# An antibody Fv against a bacterial DUF2283 protein

The surface this binder covers on the target, a bacterial DUF2283 domain-containing protein, is largely acidic. A stretch rich in glutamate and aspartate runs through a strand and into a proline-containing loop. Nearby lie more strands, a loop bearing an exposed valine, and a short helix.

Target sequence: MKITYDPEVDVLRILFSDLPIEESDEEKPGVIFDYDRDGNIVGLEILDASVRIDNPRSVEYSIPTRSQIF

Starting Fv: VH: QVQLQQSGPGLVKPSQTLSLTCGISGDLSNLARSRWNWLRQSPSRGLEWLGRTALKGKSYNDYAVSMKSRITINPDTSRNQFSLQLNSVTPEDTAVYYCARAYRSGYSYGYGYLDVWGRGTLVTVSS VL: QSVLTQPPSASGTPGQRVTISCSGSSSNIGGSLVNWYQQVPGKPPKLLIYYNNNRASGVSDRFSGSKSGTSASLAISGLQSEDEADYYCEARDRSIYGWVFGGGTKLTVL

Computed backbone of the complex, before any changes:
């Protein structure tokens, strides 16, 4: 997964795969989802990201650890 | 390569509806990265973006704010074409009207750039 | 009045370098990428430069673009008679969620 924030244009992009884009939908104003031939998300693009996201320059990625008895 | 073919009447009376159609042919492999635009050009206002539609996908904010109350742009995916309707025209709407493809390449930054243009249709609004 | 400001005309002689300016604001050029179009009289506009400084396919390396702050510039080096045309800048404007153009610059080759 590749995340790019370009501050020159204020756009956040997330790329989930490198598969070809078959359909591109603006699901909300300035929020664009790219789909492959099977309808899976290949990427998304958020325009005016600094207005929509509290801090587009920072990402917190966590994998919760849970205690479980199996 | 994509080609655009414009059609529609060149003379429209005031208060009527201007209607144009743009056909799309050639290499259609990039429809997902394409948005289809109408623009116009006149000596008094220069080049103006009017609005856009998508054939493959959805889009928002499809019309210029100044045109929003009078304009409709409709896609026709089955015929690979899109239309312009401009209601209640006045002589100030006299212009050369263009259809154009906006292409989104590389890192996508919204709406792309207008890389293919139709030849233009002069529309005169006159009694 | 065009949203982006260009000089209405520019001129040069063959072999010279000419620049065409394009002034905007933070809502357009300052926060987006600039495209440039060439229009020969009687023909539709043709893409020259996209995303500030990339030449479109088939465009001579004599054409170059740049952007700084809320302004952009098109430069033409080694001026030739076929460069005589109108030139338009264009950018996305956040306040209208659409595209805005300059008023155009008529380039005359003397």
């Amino acid at each position: 997964m590749k995340i790019t924030y370009d501050p020159e244009v204020d756009v956040l992009r997330i790329l989930f795969s490198d598969l070809p884009i078959e359909e591109s939908d603006e699901e909300k104003p300035g929020v664009i989802f790219d789909y492959d031939r099977d309808g899976n998300i290949v990427g998304l693009e958020i325009l005016d990201a600094s207005v929509r996201i509290d801090n587009p320059r920072s990402v917190e990625y966590s994998i919760p650890t849970r205690s479980q008895i199996f | 390569q994509v080609q655009l073919q414009q059609s529609g009447p060149g003379l429209v009376k005031p208060s009527q509806t201007l209607s144009l159609t743009c056909g799309i042919s050639g290499d259609l492999s990039n429809l997902a990265r394409s948005r289809w635009n109408w623009l116009r050009q006149s000596p008094s206002r220069g080049l103006e973006w009017l609005g856009r539609t998508a054939l493959k996908g959805k889009s928002y904010n499809d019309y210029a704010v100044s045109m929003k109350s009078r304009i409709t742009i409709n896609p026709d995916t089955s015929r690979n074409q899109f239309s312009l309707q401009l209601n209640s025209v006045t002589p100030e709407d006299t212009a050369v009207y263009y259809c154009a493809r906006a292409y989104r390449s590389g890192y996508s930054y919204g709406y792309g750039y207008l890389d293919v243009w139709g030849r233009g249709t002069l529309v005169t609004v006159s009694s | 009045q065009s949203v982006l400001t260009q000089p209405p005309s520019a001129s040069g002689t063959p072999g010279q370098r000419v620049t065409i300016s394009c002034s905007g604001s933070s809502s357009n050029i300052g926060g987006s990428l600039v495209n440039w179009y060439q229009q020969v009289p009687g023909k539709p506009p043709k893409l020259l430069i996209y995303y500030n400084n990339n030449r479109a396919s088939g465009v001579s390396d004599r054409f170059s673009g740049s952007k700084s702050g809320t302004s952009a510039s098109l430069a033409i080096s080694g001026l030739q008679s076929e460069d005589e045309a109108d030139y338009y800048c264009e950018a996305r404007d956040r306040s209208i969620y659409g595209w805005v153009f300059g008023g155009g610059t008529k380039l005359t080759v003397l």

Residues are numbered sequentially along each chain, not by an antibody numbering scheme. All structures and binding outcomes here are computed, and none is measured. Each trial is compared with the template, meaning the best design up to that point.

At the start, heavy CDR-H1 and CDR-H2 lie along the target from Ile21 to Pro29, and CDR-H3 reaches toward its Val9 and Glu45. The light chain meets the target at Glu8, Val9 and Asp48.

## CDR-L1 and CDR-H3 near the target's Val9

Trial 1 combines heavy S108K with light G31L. Heavy Ser108 only grazes the target's Glu45, and light Gly31 brushes its Glu8 and Val9. The pair is predicted to be harmful, and the variant has no reliable modelled placement on the target. Both mutations add bulk, so crowding is plausible, but neither can be blamed individually.

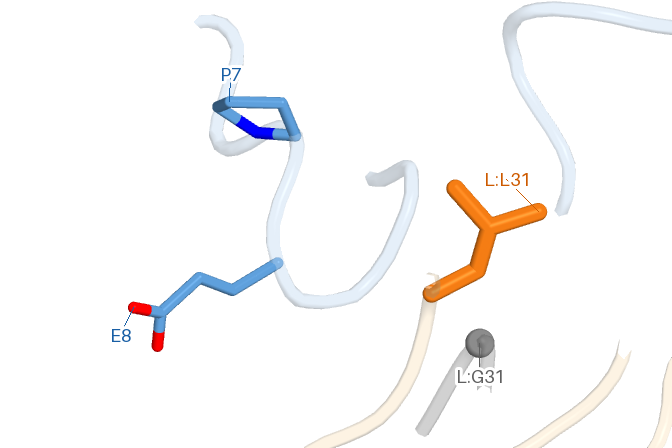
Light G31L near the target's Pro7 and Glu8, with the old side chain in gray, the new one in orange and target residues in blue. Each close-up shows one of several predicted models, with close polar atoms joined by dashes; the text follows the consensus of the predictions, so the two can differ.

Trial 2 makes light G30Y, at a glycine in marginal contact with the target's Glu8. Predicted affinity decreases, and the binding geometry becomes uncertain. Glycine allows backbone shapes that tyrosine does not readily adopt, so the cost may lie in the shape of CDR-L1.

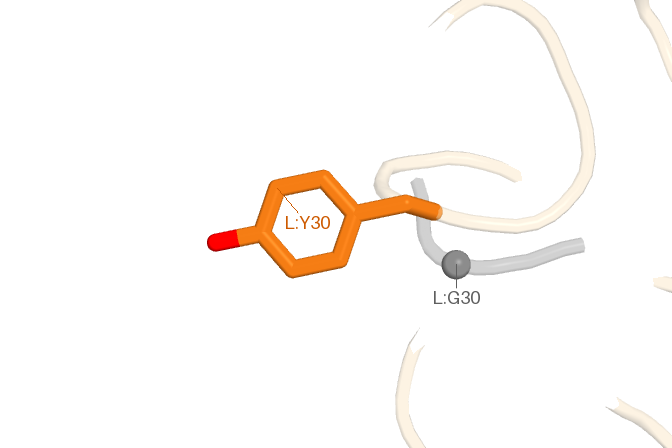
Light G30Y, with no target residue near enough to be drawn.

Trial 3 pairs heavy Y109Q with light S32G. Heavy Tyr109 rests against the target's Asp6, Val9 and Val11 and hydrogen-bonds through its backbone to Glu45, while light Ser32 skims the target's Glu8 and Val9. The result is computed to be unfavorable, with no dependable pose. Losing the ring or loosening CDR-L1 could each matter, and the trial cannot separate them. The starting design remains the template.

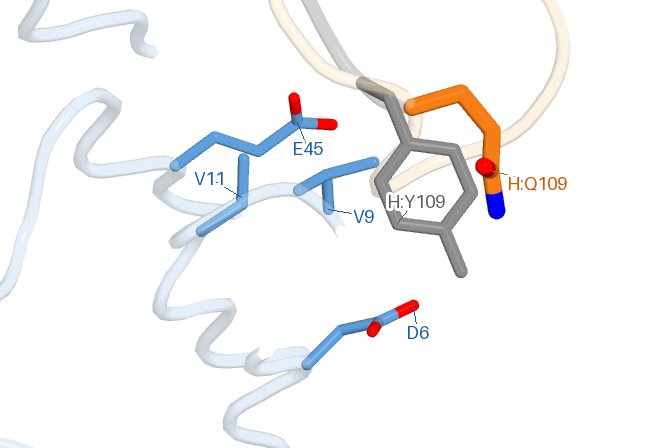
Heavy Y109Q with the target's Asp6, Val9, Val11 and Glu45.

## CDR-H1 and CDR-H2 along the acidic strand

Trial 4 introduces heavy A32R and R35K. Heavy Ala32 lies against the target's Ile21, Glu22 and Glu23, and heavy Arg35 hydrogen-bonds to the backbone of the target's Ser24. Together the mutations are predicted to boost binding, and both enter the template.

Heavy Arg32 forms a salt bridge with the target's Glu23 and a backbone-to-backbone hydrogen bond with Ser24, while heavy Lys35 pairs with the target's Glu26. Heavy Arg33 also gains contact with the target's Ile21 and Glu23, although heavy Lys56 gives up its salt bridge to Glu22. Better matching of positive side chains to the acidic strand probably explains the gain, which belongs to the pair.

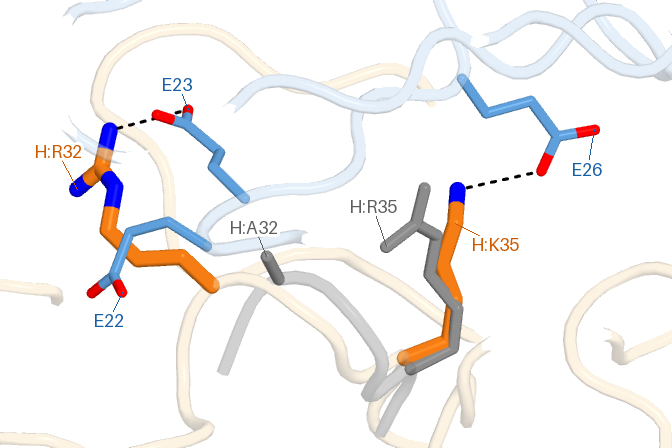
Heavy A32R and R35K with the target's Glu22, Glu23 and Glu26, the earlier binder overlaid on the new pose.

Trial 5 removes a hydroxyl with heavy Y60F. In the current template, heavy Tyr60 leans only on the target's Glu27. The variant is expected to be a stronger binder and becomes the template.

The pose shifts, and heavy Phe60 spreads across the target's Glu26, Glu27, Lys28 and Pro29. Heavy Lys35 adds a salt bridge to the target's Asp25 and a hydrogen bond to the Glu26 backbone, and heavy Asp62 meets the target's Pro29. Heavy Arg32 and Arg33 lose their backbone bonds to the target's Ser24 and Ile21. A ring without a polar tip may settle more easily onto the proline and the aliphatic parts of the charged side chains.

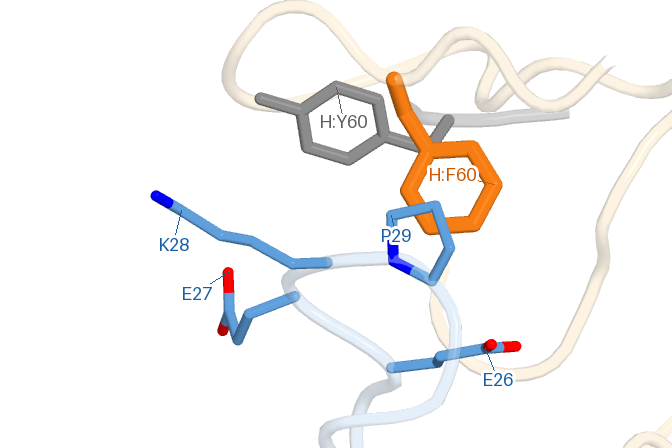
Heavy Y60F with the target's Glu26, Glu27, Lys28 and Pro29.

## CDR-L3 at the short helix

Trial 6 makes light R94Q and Y97G. Light Arg94 forms a salt bridge with the target's Asp10 and touches Asp48 and Val51. Light Tyr97 covers the target's Val51 and Arg52 and hydrogen-bonds to the Val51 backbone. The combination is predicted to be harmless but no improvement, so the template stays.

Light Gln94 hydrogen-bonds to the target's Asp10 and Asp48 and still touches Val51, whereas light Gly97 makes no lasting contact. Either this patch contributes modestly or the new hydrogen bonds offset the losses.

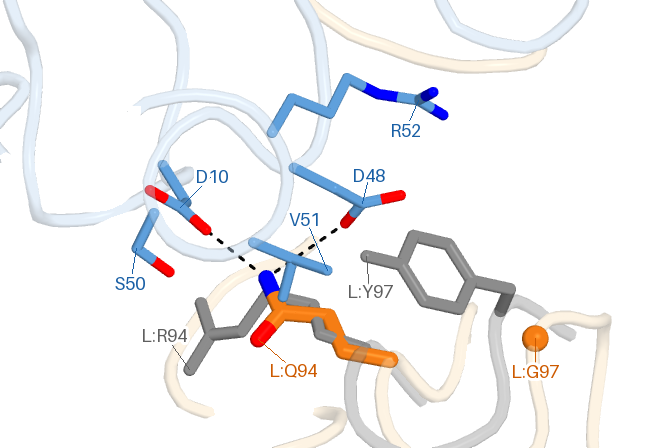
Light R94Q and Y97G with the target's Asp10, Asp48, Ser50, Val51 and Arg52.

## Heavy-chain contacts from the acidic strand to Val9

Trial 7 restores the original arginine with heavy K35R. Heavy Lys35 pairs with the target's Asp25, bonds to the Glu26 backbone and lies snugly against that glutamate. The reversal is predicted to diminish binding, and lysine stays. Arginine keeps the salt bridge and hydrogen bond but loses the close fit against the target's Glu26. With charge unchanged, the slimmer lysine seems to be the better shape.

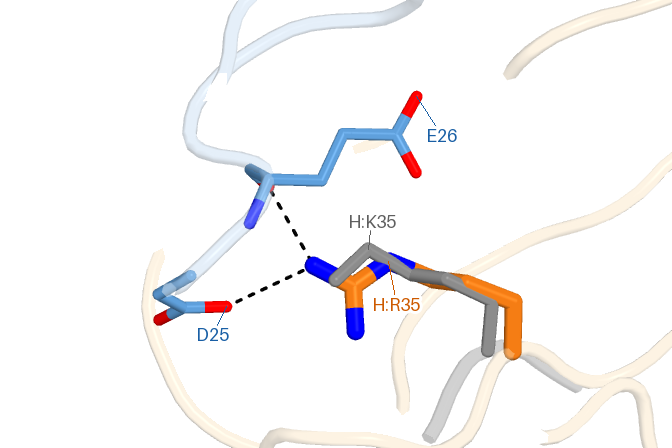
Heavy K35R with the target's Asp25 and Glu26.

Trial 8 makes heavy Y109R, at a tyrosine that now contacts only the target's Val9. Predicted affinity increases, and the mutation is carried forward. Heavy Arg109 itself scarcely reaches that valine, though heavy Tyr107 gains contact with the target's Ile21. The direct contacts do not explain the gain. Added positive charge near an acidic surface may help, as may a small adjustment of CDR-H3.

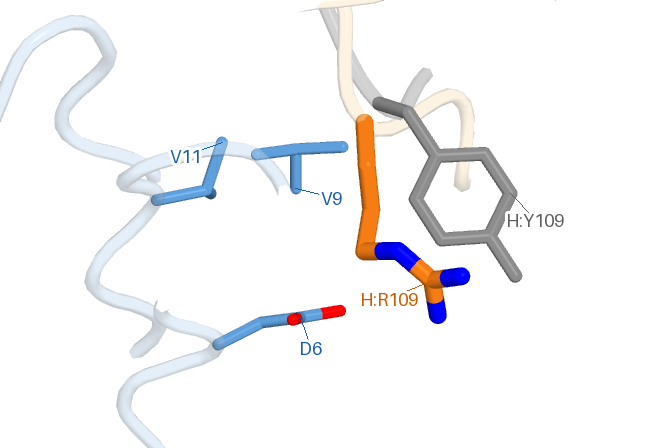
Heavy Y109R with the target's Asp6, Val9 and Val11.

Trial 9 places proline next door with heavy S108P, replacing the serine that grazes the target's Glu45. This is computed to be strongly unfavorable.

Heavy Pro108 touches the target's Val11, but the pose moves. Heavy Arg109 ends up near the like-charged Arg13 of the target. Heavy Lys35 loses its bond to the target's Glu26 backbone, and heavy Arg32 and Phe60 lose contact with Asp25 and Glu27, respectively. New salt bridges from heavy Arg32 and Lys58 to the target's Glu23 and Glu27 apparently fail to compensate. Proline's rigid backbone probably reshapes CDR-H3, with effects across the interface.

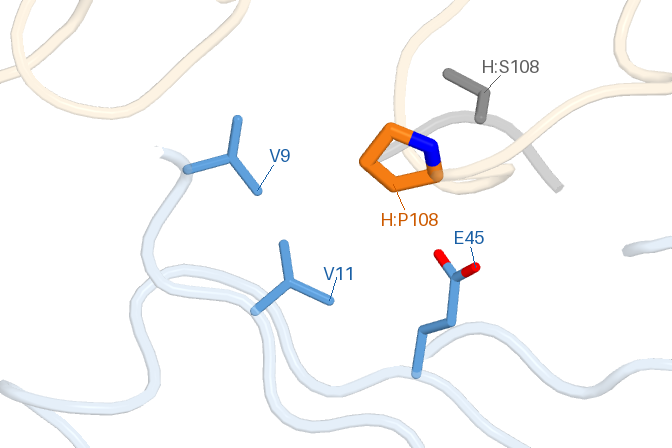
Heavy S108P with the target's Val9, Val11 and Glu45.

Trial 10 puts the hydroxyl back with heavy F60Y, on the ring that spans the target's Glu26 to Pro29. The variant is expected to be a much weaker binder, and its position on the target is poorly defined. This agrees with trial 5 and suggests that the pose adopted with phenylalanine accommodates a hydroxyl badly.

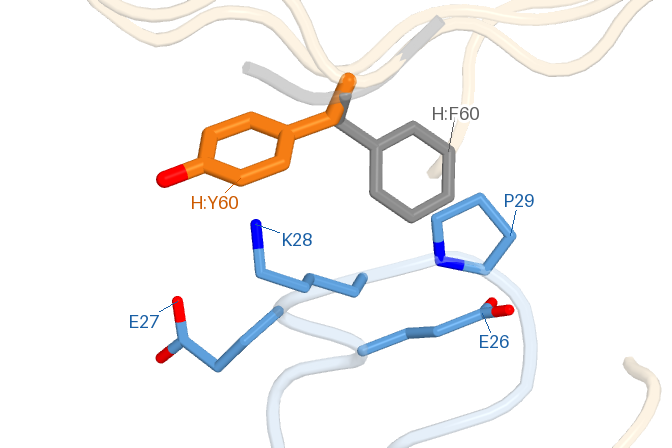
Heavy F60Y, overlaid on the earlier pose, with the target's Glu26, Glu27, Lys28 and Pro29.

Trial 11 makes heavy R32F, where the arginine lies against the target's Glu23 and Asp25. Predicted affinity decreases sharply, and no trustworthy pose emerges. Although heavy Arg32 has no salt bridge in this template, its charge and flexibility likely suit these acidic neighbors far better than a rigid nonpolar ring.

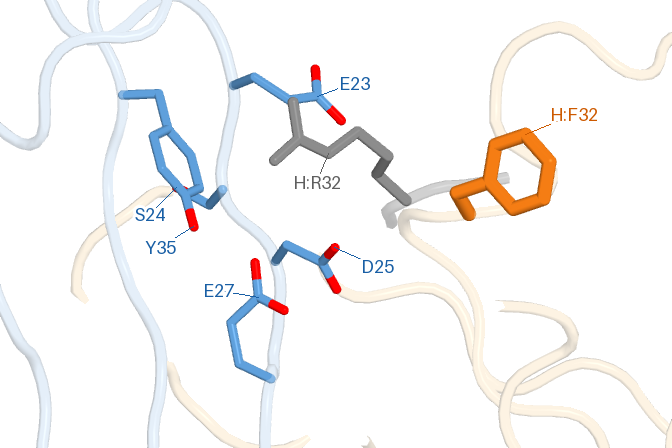
Heavy R32F, overlaid on the earlier pose, with the target's Glu23, Ser24, Asp25, Glu27 and Tyr35.

Trial 12 combines heavy R32Y and R104V. Heavy Arg32 sits against the target's Glu23 and Asp25, and heavy Arg104 against the target's Ile32. The pair is predicted to be very harmful, again without a settled pose. Two positive charges disappear, and a ring at heavy position 32 echoes trial 11, but the effect of R104V alone is unknown.

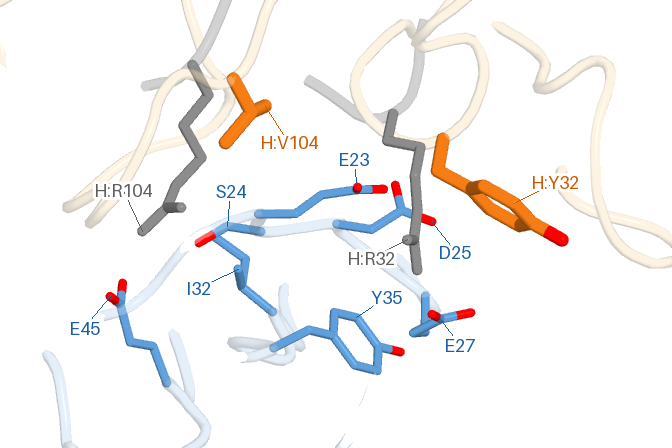
Heavy R32Y and R104V with the target's Glu23, Ser24, Asp25, Glu27, Ile32, Tyr35 and Glu45.

## Light Tyr97 and the helix

Trial 13 makes light Y97F, at the tyrosine that covers the target's Val51 and Arg52 and bonds to the Val51 backbone. Predicted affinity is essentially unchanged, and the template keeps tyrosine. Phenylalanine retains the contact with both residues and loses the hydrogen bond, which therefore seems to contribute little.

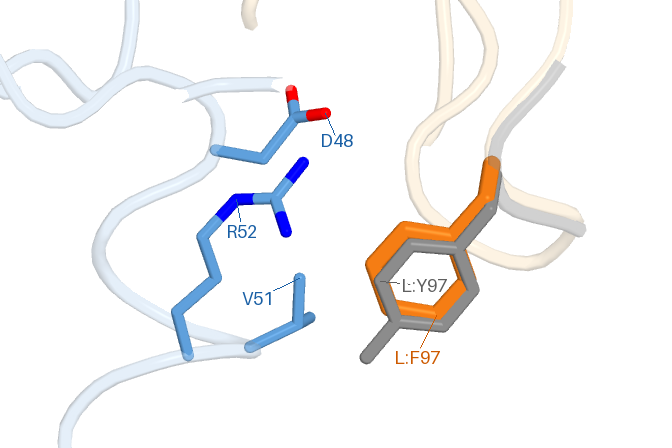
Light Y97F with the target's Asp48, Val51 and Arg52.

## Heavy positions along the target's Glu22 to Pro29

Trial 14 pairs heavy R32N with R33Y. Heavy Arg32 contacts the target's Glu23 and Asp25, while heavy Arg33 only brushes its Ser24. The mutations are predicted to diminish binding greatly.

Both new residues hydrogen-bond to the target's Glu22 backbone, and heavy Lys56 and Arg109 gain salt bridges to its Glu23 and Glu8. However, heavy Lys35 loses its salt bridge to the target's Asp25 and its bond to the Glu26 backbone, and heavy Tyr111 leaves Glu26. Removing two positive charges and loosening the hold on these central residues likely outweighs the new bonds.

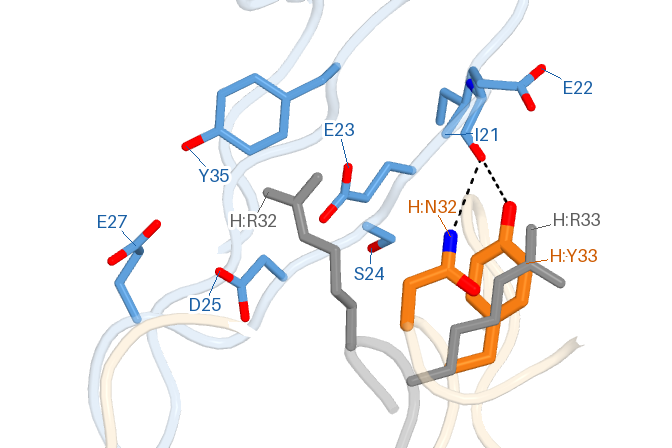
Heavy R32N and R33Y with the target's Ile21, Glu22, Glu23, Ser24, Asp25, Glu27 and Tyr35.

Trial 15 makes heavy F60N and R109S. Heavy Phe60 covers the target's Glu26 to Pro29, and heavy Arg109 has only faint contact with its Val9. The outcome is computed to be highly unfavorable, and the variant cannot be placed with confidence. Small polar residues replace both a broad nonpolar contact and a positive charge, and either loss could contribute.

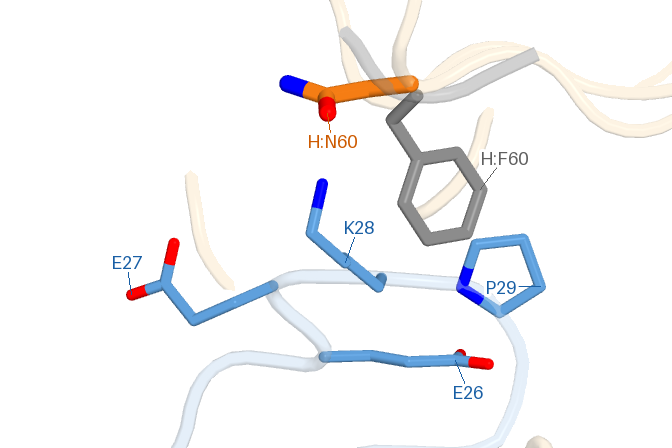
Heavy F60N, overlaid on the earlier pose, with the target's Glu26, Glu27, Lys28 and Pro29.

## The resulting design

The best design is the template from trial 8, carrying heavy A32R, R35K, Y60F and Y109R with an unchanged light chain. It is expected to be a much stronger binder than the starting Fv, although its modelled interface is only moderately confident.

Final Fv: VH: QVQLQQSGPGLVKPSQTLSLTCGISGDLSNLRRSKWNWLRQSPSRGLEWLGRTALKGKSFNDYAVSMKSRITINPDTSRNQFSLQLNSVTPEDTAVYYCARAYRSGYSRGYGYLDVWGRGTLVTVSS VL: QSVLTQPPSASGTPGQRVTISCSGSSSNIGGSLVNWYQQVPGKPPKLLIYYNNNRASGVSDRFSGSKSGTSASLAISGLQSEDEADYYCEARDRSIYGWVFGGGTKLTVL

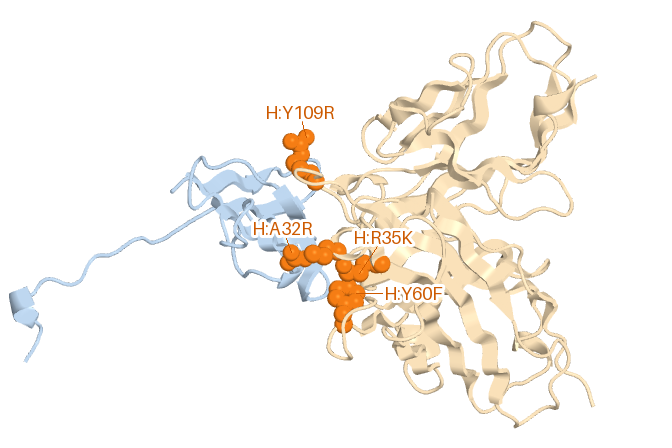
The whole final complex, with the target in pale blue, the binder in pale orange and side chains that differ from the start as orange spheres.

## What this target wants from a binder

The predictions favor positive, flexible side chains along the target's Glu23 to Glu26: arginine at heavy 32, and lysine over arginine at heavy 35. Heavy Arg52 and Lys56 add salt bridges to the target's Glu26 and Asp25, though neither is tested by mutation. Over the target's Glu26 to Pro29, they favor phenylalanine at heavy 60, without a hydroxyl. Arginine is preferred to tyrosine at heavy 109, for reasons that remain unclear.

Heavy Tyr111 and light Arg92 engage the target's Asp48 and are also untested. Light positions 94 and 97, beside the helix, appear tolerant. The predictions argue against an aromatic ring at heavy 32, stripping positive charge from CDR-H1, proline at heavy 108 and tyrosine at light 30. New contacts at the edges are unlikely to help if they cost the hold on the target's Asp25 and Glu26.